Shaping a minibinder against a Nup160-like protein

The target was a Nup160-like nuclear pore complex protein from Euteleostomi, possibly just one domain of it.

Target sequence: MSESLPPHGTQGSVSVVELKRSSMMRRFSGWMPTAIRGDQSPSDRALSLAVRELEEDCFIFALCQDHKLRMWSFTEQACVLEADMLDYMPACKGVKRNPGNGHRLRLAFSPNTGLCLCVYLAVPQRGQFTVLQLVAAGNQRYSLEHISSLFTTQETLVDFSLTPTDIWGVWVDESNAAVVKYINFEDNSAGQWNQVFVQPPR

The site combined strands, loops and a short helix. On the target, L49, V51, I60 and F74 formed a hydrophobic surface, with M32 and I36 toward one end and the acidic E53, E56 and D57 toward the other.

The binder was a helical miniprotein of 86 residues.

Starting sequence: DEEEEDAEEADSIEEYLDNVDEDKLSPKARKRYRRLKKLIKQYRAFRKAVEENDDPVLRRILRALISFIRRQYRKFKKLLAEEAAQ

Folding the sequences together gives this model.
Amino acid sequence: MSESLPPHGTQGSVSVVELKRSSMMRRFSGWMPTAIRGDQSPSDRALSLAVRELEEDCFIFALCQDHKLRMWSFTEQACVLEADMLDYMPACKGVKRNPGNGHRLRLAFSPNTGLCLCVYLAVPQRGQFTVLQLVAAGNQRYSLEHISSLFTTQETLVDFSLTPTDIWGVWVDESNAAVVKYINFEDNSAGQWNQVFVQPPR
Amino acid sequence: DEEEEDAEEADSIEEYLDNVDEDKLSPKARKRYRRLKKLIKQYRAFRKAVEENDDPVLRRILRALISFIRRQYRKFKKLLAEEAAQ
């Protein structure tokens, strides 16, 4: 390896630079959305994606099989945020295998409140929603502020959407009737969903 | 189809950028120029990955990336026009 580098003094400097580049690469991490790199482990595979352009960048938000939410920056070409959703939903810890089916991520944006994310973790007993606020921390760094976590209803969730103030969902009950409910994710001290209507199966 | 049209669009944008004299750009325009070159490089890498392993998730990412590149390209050209007109 004769790359014109002096062997001893610069090796120490190169090691420090490589450690700093390694630290920057951990901030930029080896994680990439999807299976772009075939060597990503199945546990960090993206299960639900959302794309959002913010200011002068565009981001992929990924809810992954290991229950982590990741944020990939197109302009940085790196993962710039990684958060364990189990920290917000401890009741989902220790859940049996195959927790990835039904995991879902939705976004909502308002000029007044910014970007909110809702993560749904589908677990065998009863799934949970977690609503988070994306907060800019300067220098293209971001963090998540927890707003609330909510159990789903007793019915089977088909899908949901997020508005700046509410979670809206469609469920199917034991009779296969469609049920539409919503809840204000900041003002929900009773934890009760509001039902809009039921469409009978017949 | 639309993916082939997107690839041709990325090629067209890159060819335009290759003919731009980076040294004559304002500092602001140069930053946008360099960002665009990086994004196109990323697009090509993702497109190559799709050709090797067809994956619906990769296709969604490609669509998002080309859409973002297109908007950044329009902003770059608008900036150049504004600077030329003062």

Its second and third helices faced the target. Binder L39, I61, A64, L65 and F68 covered the hydrophobic surface, while binder R32, R35, R71 and K75 formed salt bridges at the acidic end. All structures and effects on binding described here were computed, not measured. Each design was made by editing the incumbent, the best design up to that point, and was compared with it. Edits always refer to binder residues.

1. Y43H, in helix 2, left computed binding about the same. Neither the tyrosine nor the smaller, more polar histidine made a steady contact with the target, so the edit probably had little to act on. The starting design remained the incumbent.

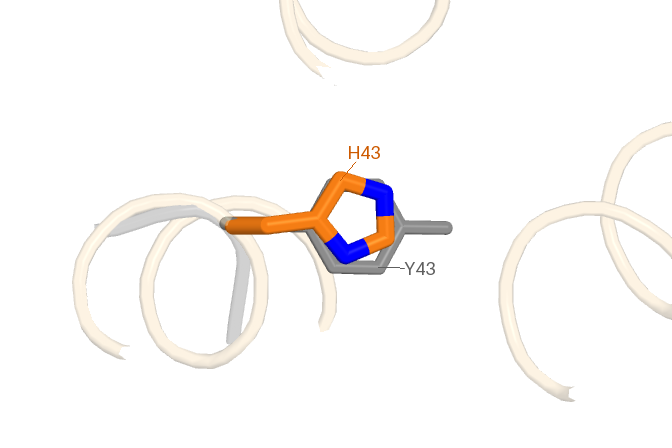
Y43H, with the old binder laid onto the new pose and no target residue near enough to draw; in the close-ups, old side chains are gray, new ones orange and target residues blue. These views use one predicted model apiece and draw its polar contacts as dashes; only those that persist from model to model count as bonds in the text.

2. With R71K, in helix 3, the design ranked about level with the incumbent. The pose shifted, but lysine lay against target E53 and formed a salt bridge with it, just as arginine had. Either long, positively charged side chain seemed able to serve this carboxylate. The edit was not kept.

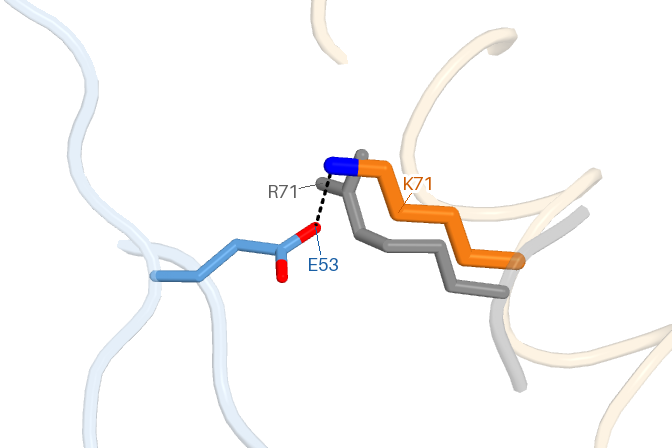
R71K beside target E53.

3. E15A and A64P together gave a better predicted binder. Position 15, in helix 1, had no steady target contact before or after. In helix 3, the alanine at 64 had touched target V51 and F74, whereas proline touched only V51. The binder settled differently: its L39 reached target T75, its Q42 reached F74 and its I61 reached V51, while its R60 lost a hydrogen bond to the backbone of target L49. Proline lacks a backbone amide hydrogen and can bend a helix, which might explain the repositioning, but neither edit was tested alone. Both were carried into the new incumbent.

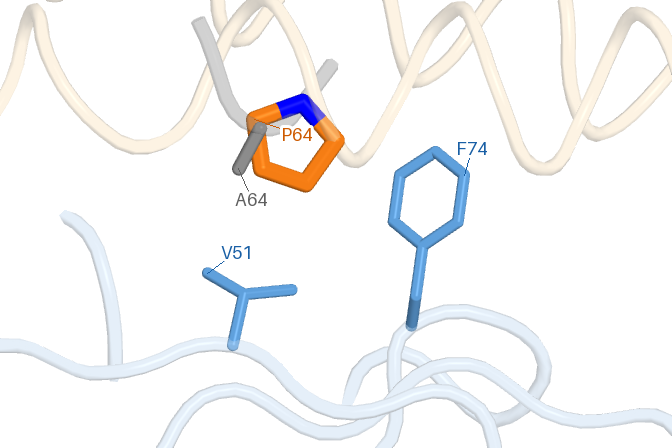
A64P with target V51 and F74.

4. P64Q was predicted to bind more weakly. Glutamine still touched target V51, but the pose moved and binder R35 lost its hydrogen bond to the backbone of target E56. A longer, polar side chain may have suited the spot beside valine less well than proline's compact, nonpolar ring. Proline stayed.

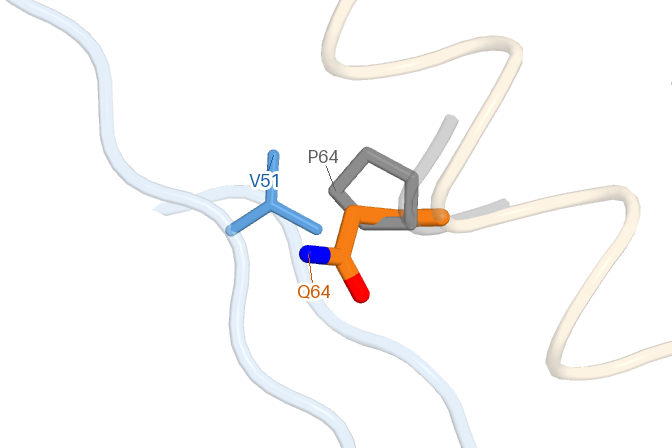
P64Q next to target V51.

5. Computed binding went up with L58Y, in helix 3. Leucine had touched only target I36. Tyrosine kept that contact, extended to target M32, P33, A35, A46 and L49, and formed a hydrogen bond to the backbone of target A46. The likely advantage was that a broad ring could cover more nonpolar surface while its hydroxyl offered a partner to exposed backbone. This design became the incumbent.

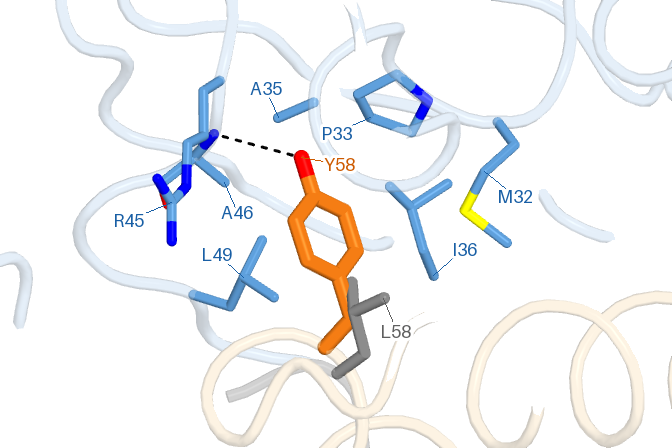
L58Y among target M32, P33, A35, I36, R45, A46 and L49.

6. Q42L, in helix 2, was expected to enhance affinity. Glutamine had rested against target F74 and Q77 and hydrogen-bonded to the latter. Leucine gave up that bond, kept both neighbours and added target W72. Elsewhere, binder F46 and A49 gained contact with target A35, and binder Y58 formed a hydrogen bond to the backbone of target T34. In exchange, binder Y58, I61 and I69 drew away from target I36, V51 and F74, respectively. A nonpolar side chain beside aromatic rings, together with this rearrangement, apparently outweighed the lost bond. The edit was carried forward.

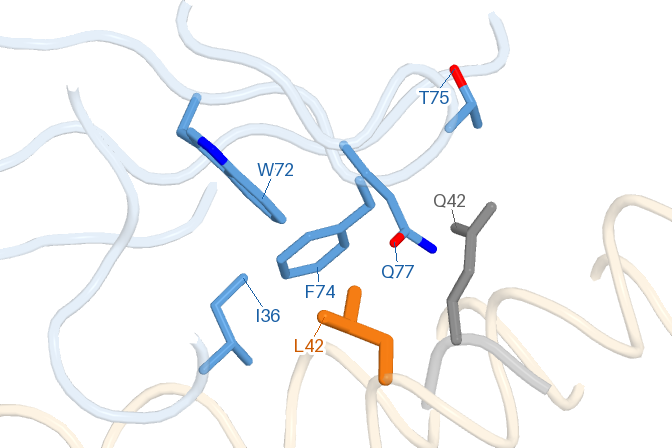
Q42L with target I36, W72, F74, T75 and Q77.

7. R35E, in helix 2, made no appreciable difference to predicted binding. Although this arginine had formed a salt bridge with target E56 in the starting design, in the incumbent it only leaned against target T75. Glutamate made no steady contact at all. That a charge reversal was tolerated suggested that the position by now contributed little. The incumbent was unchanged.

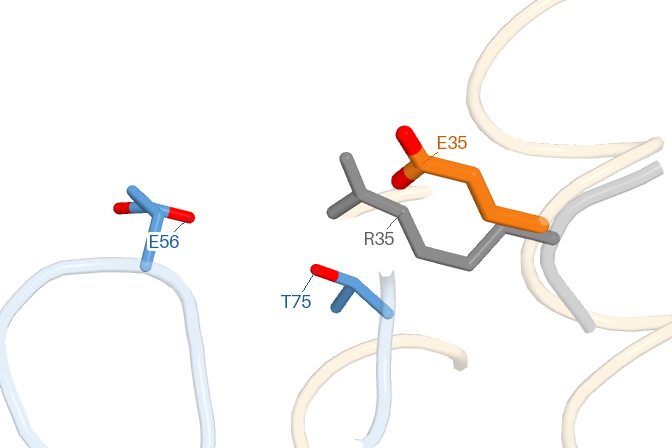
R35E near target E56 and T75.

8. The pair L39F and F46W, both in helix 2, ranked worse. Phenylalanine at 39 kept leucine's contact with target F74 and added T75. At 46, phenylalanine had met target P33, A35 and I36, whereas tryptophan met W31, M32, I36 and I60. The pose shifted and some contacts formed, including a hydrogen bond from binder N53 to the backbone of target I36. However, binder A49 left target A35, and binder Y58 lost its bond to the backbone of target T34. The added bulk may have displaced the helix, though the cost could not be assigned to either edit. Neither was kept.

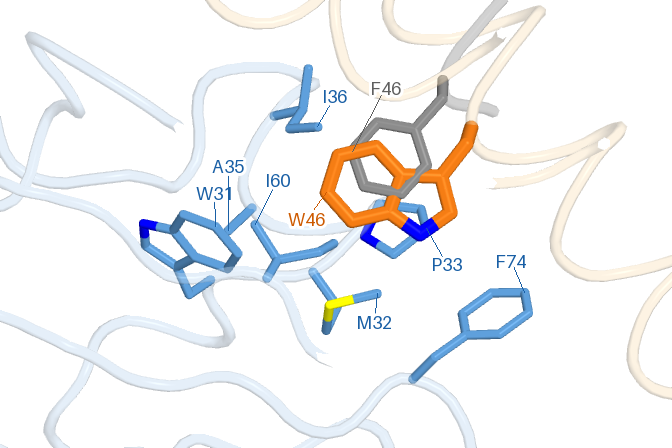
F46W amid target W31, M32, P33, A35, I36, I60 and F74.

9. L42M produced a much poorer predicted binder. Methionine retained target F74 and Q77 but touched M32 in place of W72. Binder F46 and A49 lost target A35, and binder V57 lost target A46, while binder Y58 picked up target R37. Hydrophobicity alone was evidently not enough here. A flexible, unbranched chain may have filled the space less well than leucine, and the edit was dropped.

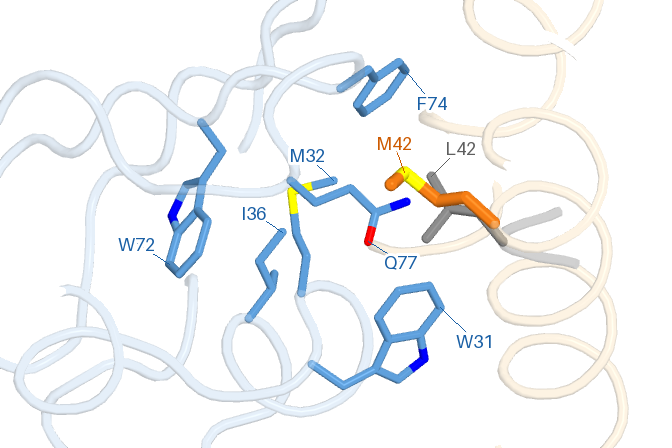
L42M with target W31, M32, I36, W72, F74 and Q77.

10. For L42F, computed binding held roughly steady. The ring preserved leucine's contacts with target W72, F74 and Q77 and added M32. In a shifted pose, binder F46 and Y58 also reached target M32, and binder I61 regained target V51. The contacts with target A35 and A46 that vanished with methionine vanished here too, so their loss alone could not explain methionine's result. Leucine was retained.

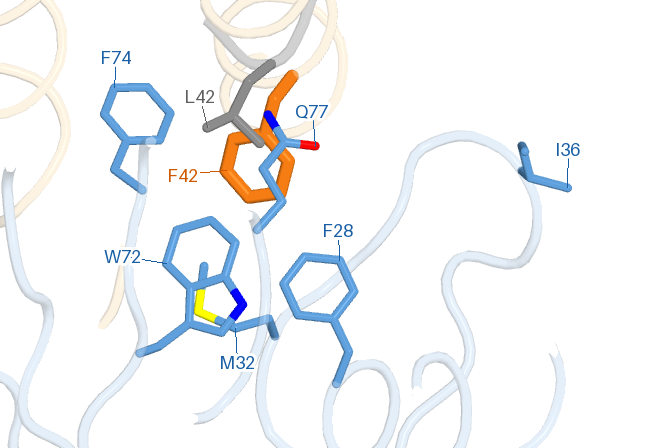
L42F with target F28, M32, I36, W72, F74 and Q77.

11. L42Y ranked about the same as the incumbent. Tyrosine touched target F74 and Q77 but not W72, so the tryptophan contact appeared dispensable. As the pose adjusted, binder F46 lost target A35 and I36, while binder L39, A49 and I61 gained target T75, P33 and V51, respectively. Across the series, position 42 seemed to prefer a branched or aromatic side chain to the more flexible glutamine and methionine, although the contacts did not account for the size of methionine's penalty. Leucine again stayed.

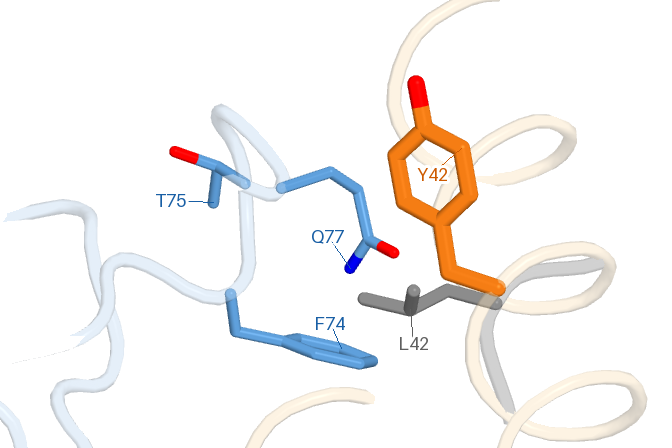
L42Y with target F74, T75 and Q77, the old binder laid onto the new pose.

12. F68S, in helix 3, was expected to reduce affinity sharply. Phenylalanine had been nestled among target E53, E56, D57, C58, F74 and T75. With serine, the complex could not be modelled with confidence, so no new contacts could be described. Removing the ring probably removed a major anchor, and the edit was rejected.

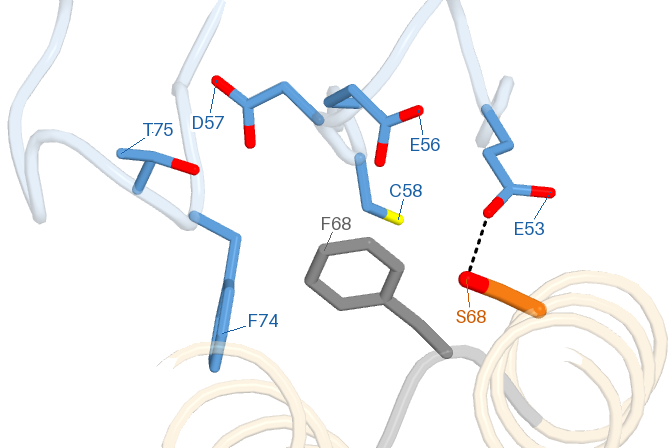
F68S with target E53, E56, D57, C58, F74 and T75.

13. F68N was predicted to bind far more weakly. Of phenylalanine's neighbours, asparagine reached only target C58. Binder F46 gained target I60 and binder I61 gained target V51, while binder Y58 lost target A46. Together with the serine result, this suggested that the hollow needed a large nonpolar surface despite its acidic rim. Charged residues have nonpolar carbons too, and a ring can rest against them. Phenylalanine was kept.

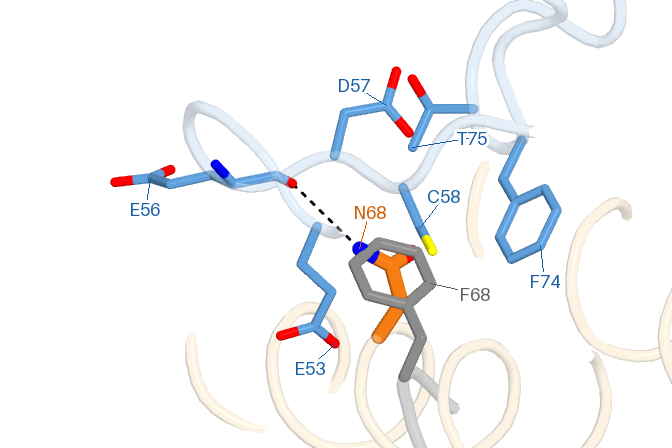
F68N with target E53, E56, D57, C58, F74 and T75.

14. With R60V, in helix 3, computed binding went down. Arginine had only grazed target L49, and valine made a fuller contact with it. Yet the pose shifted: binder F46 traded target A35 for M32, binder A49 also left A35, and binder Y58 lost target P33. A local gain may have been paid for elsewhere, and valine's branching close to the backbone also suits helices poorly. Arginine remained.

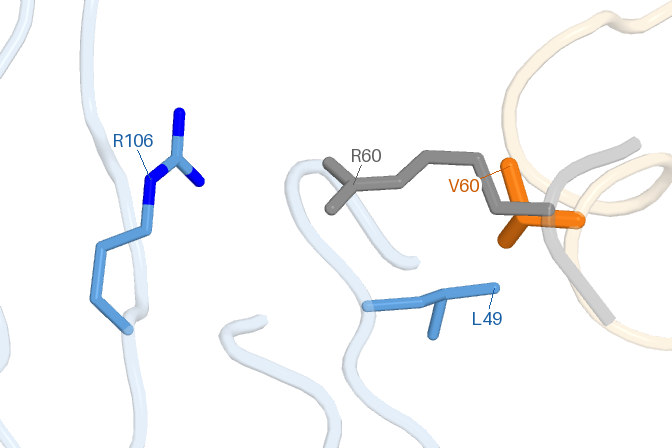
R60V with target L49 and R106.

15. Combining L39M in helix 2 with P64I in helix 3 gave a design that ranked far worse. Methionine touched target F74 as leucine had, and isoleucine touched target V51 as proline had. The pose moved, separating binder F46 and A49 from target A35 and binder V57 from target A46. The local contacts did not explain so large a drop, and the effects of the two edits could not be separated. Neither was adopted.

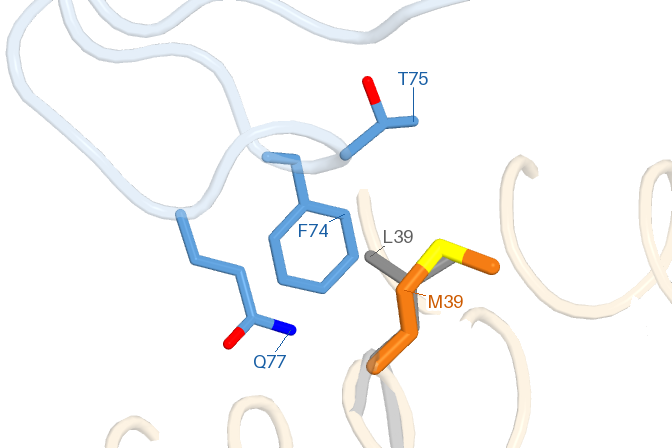
L39M with target F74, T75 and Q77, the old binder laid onto the new pose.

The best design overall was design 6, carrying E15A, Q42L, L58Y and A64P. It ranked far better than the start, and its interface was predicted with confidence.

Final sequence: DEEEEDAEEADSIEAYLDNVDEDKLSPKARKRYRRLKKLIKLYRAFRKAVEENDDPVYRRILRPLISFIRRQYRKFKKLLAEEAAQ

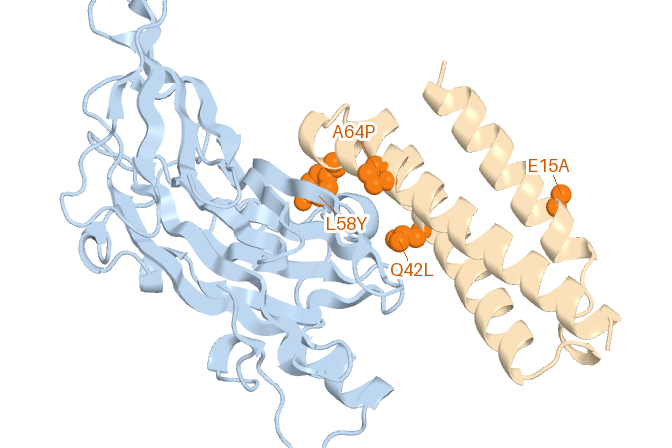
The final complex, with the target pale blue, the binder pale orange and side chains that differ from the start shown as orange spheres.

For this target, the predictions favored a hydrophobic binder face with an aromatic residue toward each end. Binder F68 filled the hollow by target C58 and F74, and binder Y58 spread over target P33, A35, A46 and L49 while hydrogen-bonding to T34. Between them, binder position 42 favored leucine against target W72, F74 and Q77, with phenylalanine or tyrosine about as good. Binder L39, I61 and L65 also covered target F74, and the compact P64 met target V51. At the acidic edge, arginine or lysine served at binder position 71 opposite target E53, and binder K75 paired with target E56. Binder positions 35 and 43 tolerated the edits tried.

The predictions disfavored small polar residues at binder position 68, methionine or glutamine at 42, glutamine at 64 and valine at 60, as well as the pairs L39F with F46W and L39M with P64I. Added bulk or hydrophobicity was no guarantee of better computed binding, so each side chain had to be judged along with its effect on the whole pose.